Side-chain requirements of a nanobody designed against ThiS

The site addressed here on ThiS, a thiamine biosynthesis protein from Burkholderiales, is largely apolar and offers little charge for a binder to pair with. Phenylalanines and aliphatic side chains alternate with alanine and glycine, which leave the polar backbone accessible. The chemical problem is to cover this uneven surface without burying backbone groups that lack a hydrogen-bond partner.

Target sequence: MTEALHIQLDGQPHNVPAHSTLATLIAALGHAPEAVGTAVNGAFVARAARGDHLLHDGDAVLLFQPIVGG

Starting nanobody (VHH): EVQLVESGGGLVQPGRSLTLSCAASGFSSPIEIMTWYRQAPGKQRELVAFIGIGSTYYADSVKGRFTISRDNAKNSIYLQMNSLRPEDTALYYCAAVGADYDSDDPYENYWGQGTQVTVSS

Backbone model:
């Protein structure tokens, strides 16, 4: 069995593979990077930083509507 | 200019209560998330609670004892801390995620300076 991280996604339990980053989570959910805003544990994580942001067991991830320029 | 100002910290005996406040000013658009963190000397920063548009979160160590609330009219959040323990001693600070319409990545993190809570006999 693959080790999994037990996180919260928008207040609901969600499992991701060990060593997942925020970028891999967003891609696995089917979102283009620019389609969502993201925060981990209450802190905004910019699109460019998602690939280096490792997720940990117990992390709380929130997605929200980005402000897109036309 | 954007400011987050915490208040309400102090020295209290175990078992007592405190209410922390965080007032936000200078934001030109709705704040998406407001959060309380704490950090004790020599320890990593710890998420205590956050409140977003439709959700709240509490760390397991504070569930049932702490309550976060938000007053959107005042752009303020509060942390009611009951049944305080020596382990709750830390610098408590608030943070906010707010929109910045002038950038490719339209949100920024804003941080307060912190208010000290000390729980000791």
């Amino acid at each position: 069995m693959t080790e999994a991280l037990h996180i919260q996604l928008d207040g609901q339990p969600h499992n991701v593979p060990a060593h997942s980053t925020l970028a891999t989570l967003i891609a696995a959910l089917g979102h283009a990077p620019e389609a969502v805003g993201t925060a981990v544990n209450g802190a905004f994580v910019a699109r460019a930083a998602r690939g280096d942001h490792l997720l940990h067991d117990g992390d709380a991830v929130l997605l929200f509507q980005p402000i897109v320029g036309g | 200019e954007v400011q987050l100002v915490e208040s309400g910290g102090g020295l209290v005996q175990p078992g007592r209560s405190l209410t922390l406040s965080c007032a936000a000013s200078g934001f030109s658009s709705p704040i998406e998330i407001m959060t309380w963190y704490r950090q004790a000397p020599g320890k990593q920063r710890e998420l205590v609670a956050f409140i977003g548009i439709g959700s709240t979160y509490y760390a397991d160590s504070v569930k049932g004892r702490f309550t976060i609330s938000r007053d959107n009219a005042k752009n303020s959040i509060y942390l009611q801390m009951n049944s305080l323990r020596p382990e709750d001693t830390a610098l408590y600070y608030c943070a906010a995620v707010g929109a910045d319409y002038d950038s490719d990545d339209p949100y920024e993190n804003y941080w307060g300076q912190g208010t000290q809570v000390t729980v000791s006999s």

All structures and outcomes are computational predictions, and none has been confirmed by experiment. Numbering is sequential along each chain and follows no antibody scheme. Mutations are always in the nanobody, and ThiS residues are marked as the target's. Each mutant is built on and compared with the baseline, the best design up to that point, beginning with the starting nanobody.

(1) Y57H changes a CDR2 tyrosine that rests against target A60. The mutant scores above the starting design and becomes the baseline. H57 keeps the A60 contact, and in CDR3, D105 gains a salt bridge to target R47. A smaller polar ring may fit better beside the alanine, although the contacts do not show how this relates to the new ion pair.

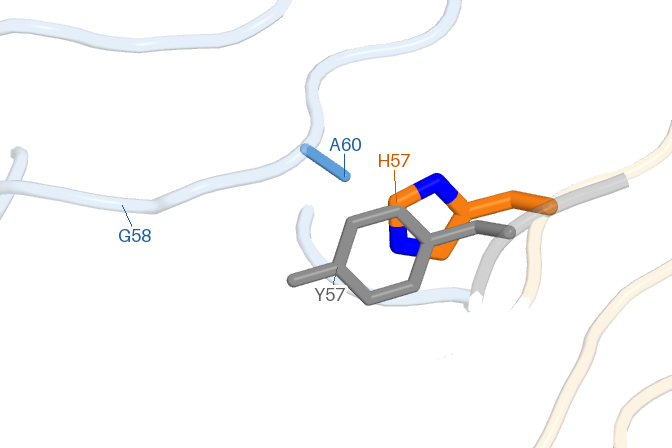
Y57H beside target G58 and A60, with the old side chain in gray, the new one in orange and target residues in blue. Only one of the repeated predictions is pictured each time, with dashes for its possible hydrogen bonds; some don't hold up in repeat predictions, and the text doesn't count them.

(2) E32L+N109D alters a CDR1 glutamate lying against target F64 and a CDR3 asparagine that contacts target A43 and F44 and hydrogen-bonds to the F44 backbone. The pair scores below the baseline and is dropped. L32 still meets F64, while D109 keeps both interactions with F44 but loses A43. A charge beside apolar residues may be costly, but the effects of the two mutations cannot be separated.

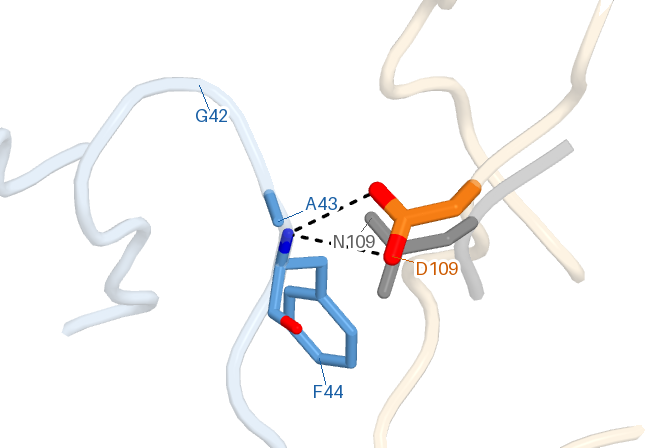
N109D with target G42, A43 and F44.

(3) S55G removes a CDR2 side chain that only grazes target L62. The result is about level with the baseline, so serine stays. G55 has no persistent target contact, and D105 loses its salt bridge to target R47 and its hydrogen bond to that residue's backbone. Neither the serine nor these polar links appear essential.

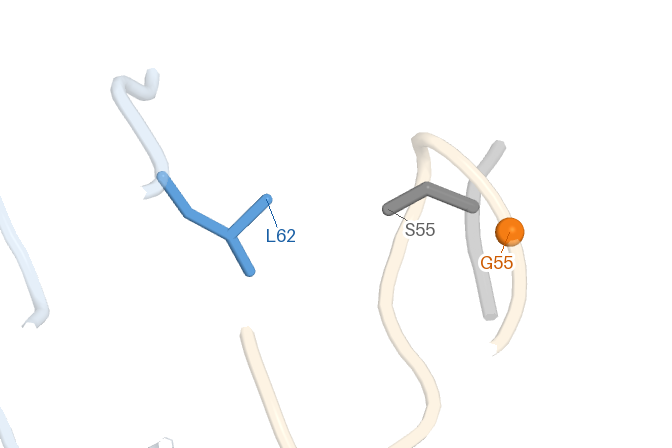
S55G near target L62.

(4) E108Y puts an aromatic ring in place of a CDR3 glutamate at the fringe of target F44. Mutant and baseline score about the same, and the mutation is not kept. Y108 forms no lasting contact, which suggests that this position is poorly placed to bring a ring onto the target.

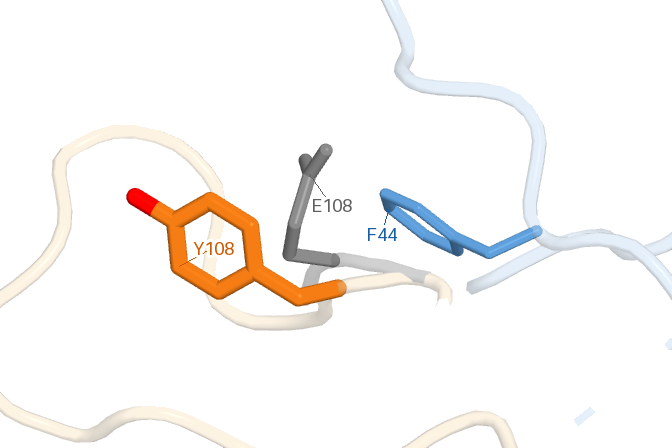
E108Y near target F44.

(5) Y107E replaces a CDR3 tyrosine that sits among target F44, F64 and I67 and hydrogen-bonds to the backbone of target Q65. It scores below the baseline and is set aside. E107 reaches target F44, F64 and P66 but gives up I67 and the hydrogen bond, while D105 loses its contact with target A46 and both polar links to R47. Stripping water from a carboxylate in this hydrophobic patch is a likely penalty.

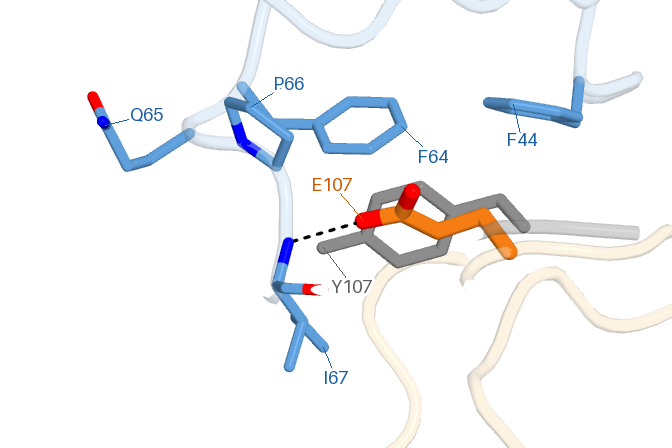
Y107E among target F44, F64, Q65, P66 and I67.

(6) Y107M exchanges the same tyrosine, with its apolar contacts and hydrogen bond, for a flexible thioether. This mutant scores on a par with the baseline, which is retained. M107 touches target F44 and I67 but not F64 or Q65, and D105 loses the same interactions as in mutant 5. A long hydrophobic side chain seems to be an adequate substitute, even without a hydroxyl.

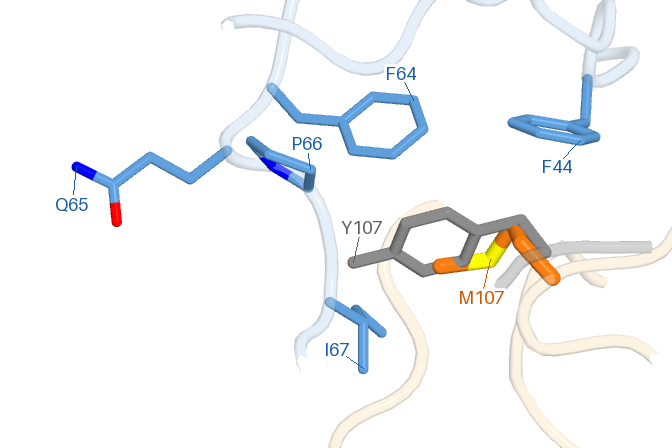
Y107M among target F44, F64, Q65, P66 and I67.

(7) V97L lengthens a CDR3 side chain that lies against target A43 and F44. Leucine scores below valine, which stays. The mutant cannot be placed reliably on the target, so its contacts are unknown. Valine may already fill the space next to this target loop, leaving no room for another carbon.

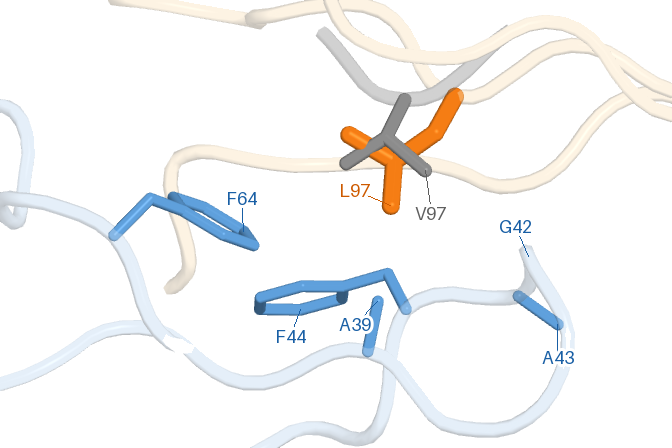
V97L with target A39, G42, A43, F44 and F64.

(8) H57L substitutes an aliphatic side chain for the histidine on target A60. The mutant scores below the baseline, and H57 remains. Its binding mode is too uncertain to interpret. Since leucine and tyrosine both trail histidine, a compact polar ring may matter more here than hydrophobic bulk.

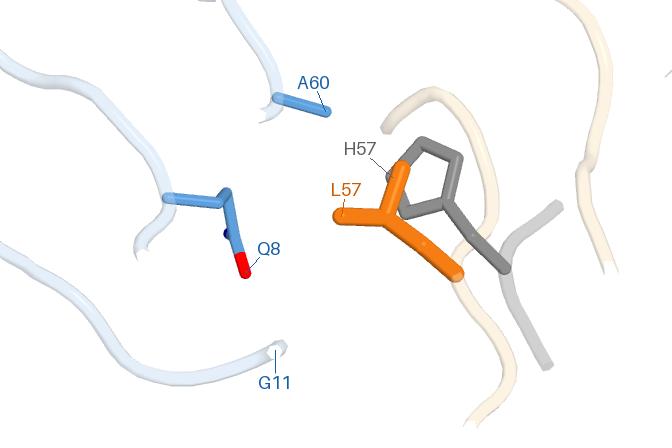
H57L with target Q8, G11 and A60.

(9) F50H+N109L changes the CDR2 phenylalanine covering target N41, G42 and A60, together with the asparagine that contacts target A43 and bonds to the F44 backbone. The combination scores far below the baseline and is discarded. No dependable complex is predicted. Histidine makes an apolar contact more polar, and a leucine side chain cannot hydrogen-bond, so either or both could be responsible.

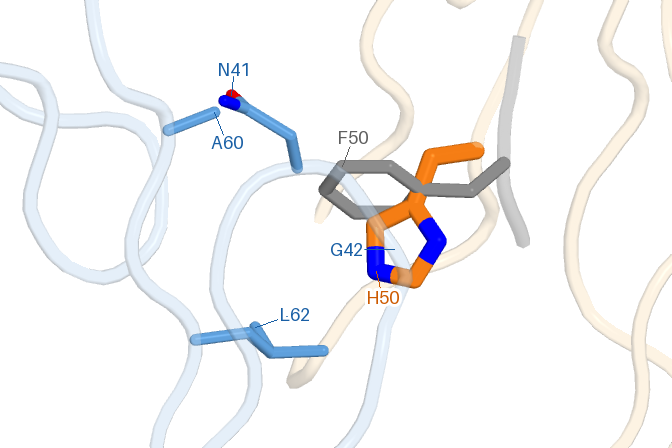
F50H overlaid on the baseline's pose, with target N41, G42, A60 and L62.

(10) N109E acts on that asparagine alone, at its contact with target A43 and F44. Glutamate scores below the baseline and is not carried forward. The prediction leaves the nanobody's placement unresolved. Glutamate is longer, charged and unable to donate a side-chain hydrogen bond, so a short neutral amide probably matches this stretch of backbone better.

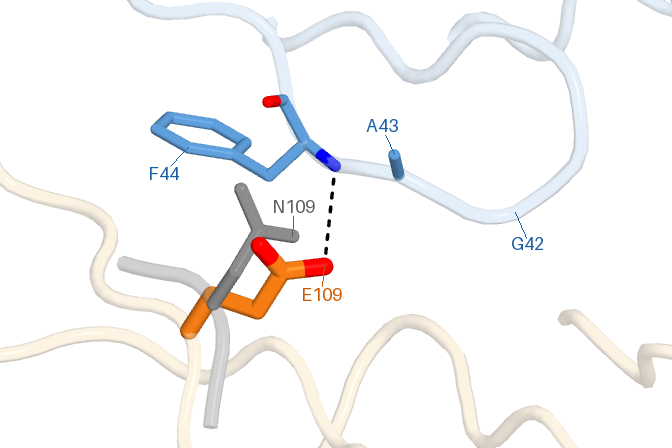
N109E with target G42, A43 and F44.

(11) E108I gives a branched hydrophobic side chain to the position that skims target F44. There is no appreciable change, and the baseline stands. I108 is just as peripheral, although D105 gains a packing contact with target R47. Together with E108Y, this suggests that the chemistry at position 108 matters little.

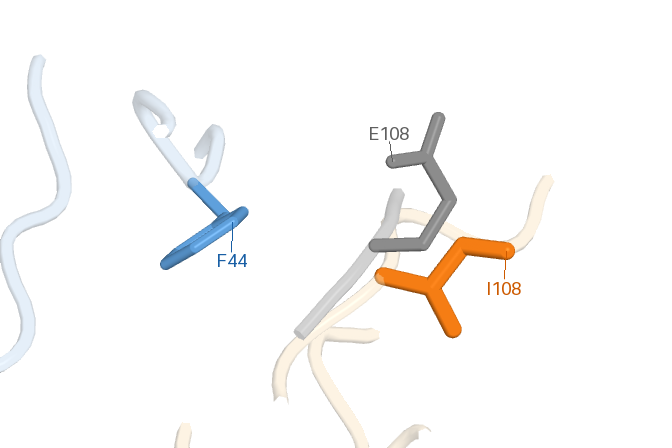
E108I near target F44.

(12) F50N+S55V alters two CDR2 residues, the ring over target N41, G42 and A60 and the serine at the edge of target L62. The double mutant scores below the baseline and is dropped. It yields no trustworthy binding geometry. Loss of the broad aromatic surface is a plausible cause, though this pair does not isolate it.

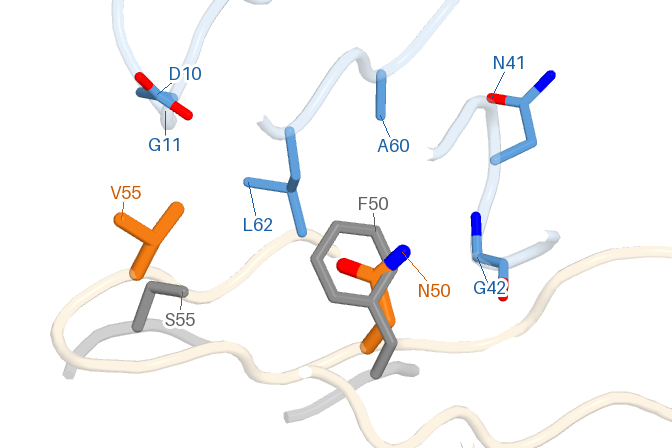
F50N+S55V with target residues including N41, G42, A60 and L62.

(13) E32W places a large indole where glutamate meets target F64. The mutant scores roughly level with the baseline and is not adopted. W32 also lies against F64, and Y107 picks up a contact with target G37. Extra aromatic surface at position 32 apparently brings little net benefit.

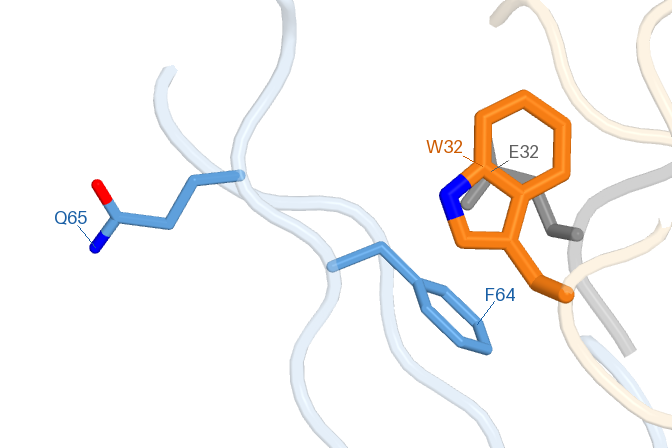
E32W beside target F64 and Q65.

(14) E32V+Y107F removes the charge next to target F64 and the hydroxyl of the tyrosine that engages target F44, F64, Q65 and I67. This mutant scores above the baseline, and both mutations are carried forward. V32 makes no consistent contact, while F107 lies against target F44, F64 and P66 without the Q65 hydrogen bond. D105 trades its salt bridge with target R47 for a packing contact. A fully apolar ring may suit the patch, but neither mutation can be credited alone.

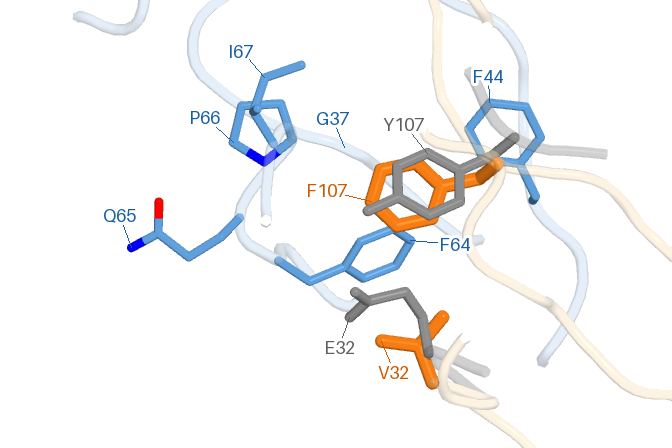
E32V+Y107F with target G37, F44, F64, Q65, P66 and I67.

(15) H57S+Y101S shortens the histidine on target A60 and a CDR3 tyrosine that has no stable target contact in this baseline. The pair scores far below the baseline, so both rings stay. The complex is not predicted with confidence. Serine may be too short to reach A60, but Y101, which touches target I67 in the starting design, could also contribute or help shape CDR3.

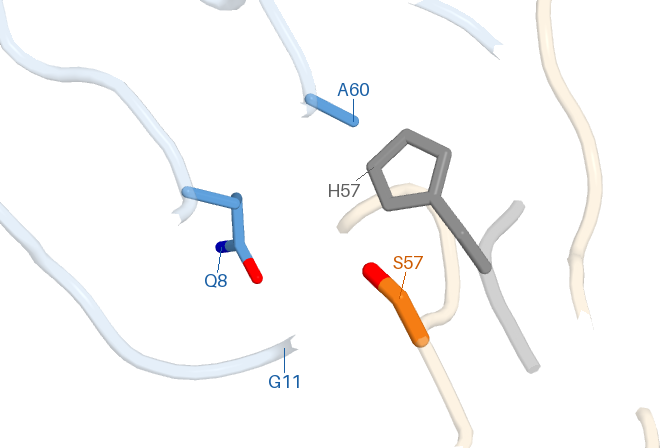
H57S with target Q8, G11 and A60.

(16) F107V puts a short branched side chain in place of the ring against target F44, F64 and P66. Valine scores far below phenylalanine and is rejected. No reliable arrangement of the two proteins emerges. Given the earlier tolerance of methionine, this position probably needs reach as well as hydrophobicity.

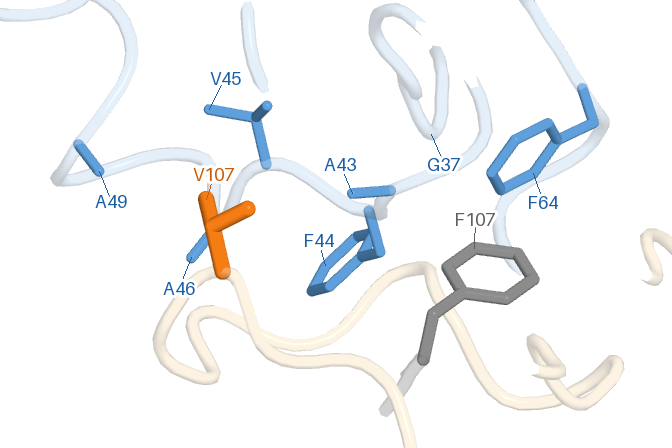
F107V overlaid on the baseline's pose, with target residues including G37, F44 and F64.

(17) D105I+F107D replaces the aspartate that contacts target F44, A46 and R47 and bonds to the R47 backbone, along with the ring on target F44, F64 and P66. The mutant scores below the baseline and is not kept. The nanobody shifts, leaving I105 only brushing F44 and A46 and D107 without a steady partner. Framework Y37 gains packing and a backbone hydrogen bond at target G42, and Y101 meets target G37. As with Y107E, an acid at 107 is a likely liability, although D105I may share the cost.

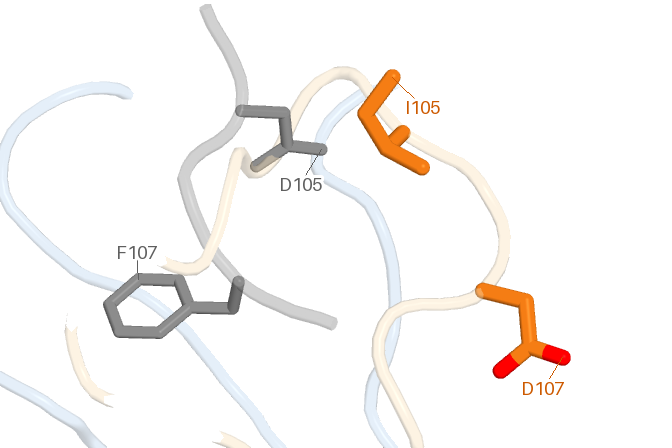
D105I+F107D, with the baseline nanobody overlaid on the mutant's pose and no target residues drawn.

(18) F50N introduces a small amide for the ring that now spans target N41, G42, A60 and L62. It scores far below the baseline, and F50 is retained. The mutant's contacts cannot be assigned with confidence. This single mutation isolates the importance of F50, which probably lies in bridging a target loop and strand with one apolar face.

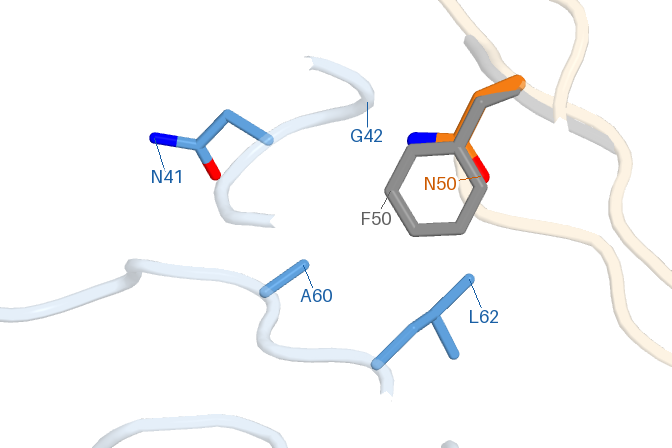
F50N overlaid on the baseline's pose, with target N41, G42, A60 and L62.

(19) P106G frees the CDR3 backbone at a proline in marginal contact with target I67. The mutant scores above the baseline and replaces it. G106 is equally marginal to I67, but D105 regains its salt bridge to target R47, and T35 in CDR1 loses its packing against target G42. Added flexibility may let the flanking D105 and F107 settle more favorably.

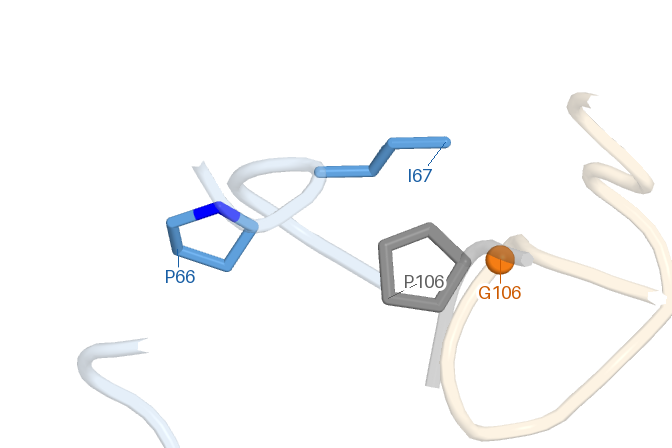
P106G beside target P66 and I67.

The best design of the series carries E32V+Y57H+P106G+Y107F. It scores far above the starting nanobody, and its interface is predicted with moderate confidence.

Final sequence: EVQLVESGGGLVQPGRSLTLSCAASGFSSPIVIMTWYRQAPGKQRELVAFIGIGSTHYADSVKGRFTISRDNAKNSIYLQMNSLRPEDTALYYCAAVGADYDSDDGFENYWGQGTQVTVSS

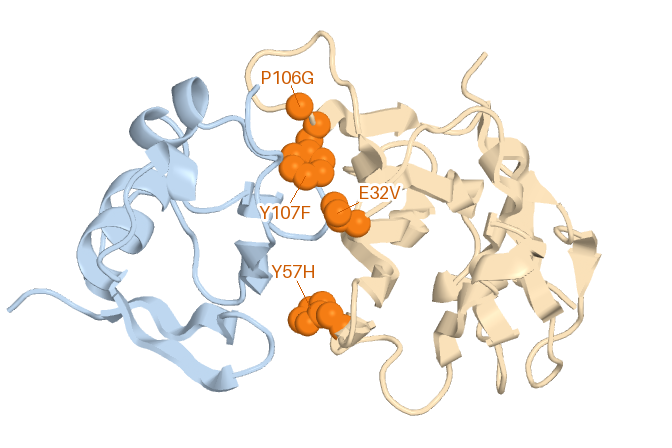
The final complex, with the target in pale blue, the nanobody in pale orange and side chains that differ from the start as orange spheres.

The predictions favor a binder with two large apolar anchors: F50 across target N41, G42, A60 and L62, and F107 among target F44, F64, P66 and I67. They also favor a compact valine at 97 and a neutral asparagine at 109 against target A43 and F44, histidine at 57 on target A60, and glycine at 106. In the final model, T35, Y37 and N109 hydrogen-bond to the target backbone from N41 to F44, while I33 covers target L62 and F64, although positions 33, 35 and 37 are not varied. D105 pairs with target R47, but that salt bridge does not consistently track the outcome. Positions 32, 55 and 108 tolerate the single substitutions examined and appear to offer the most freedom. The changes to avoid, on these predictions, are a small polar residue at 50, a short or acidic one at 107, leucine at 57 or 97, and glutamate at 109.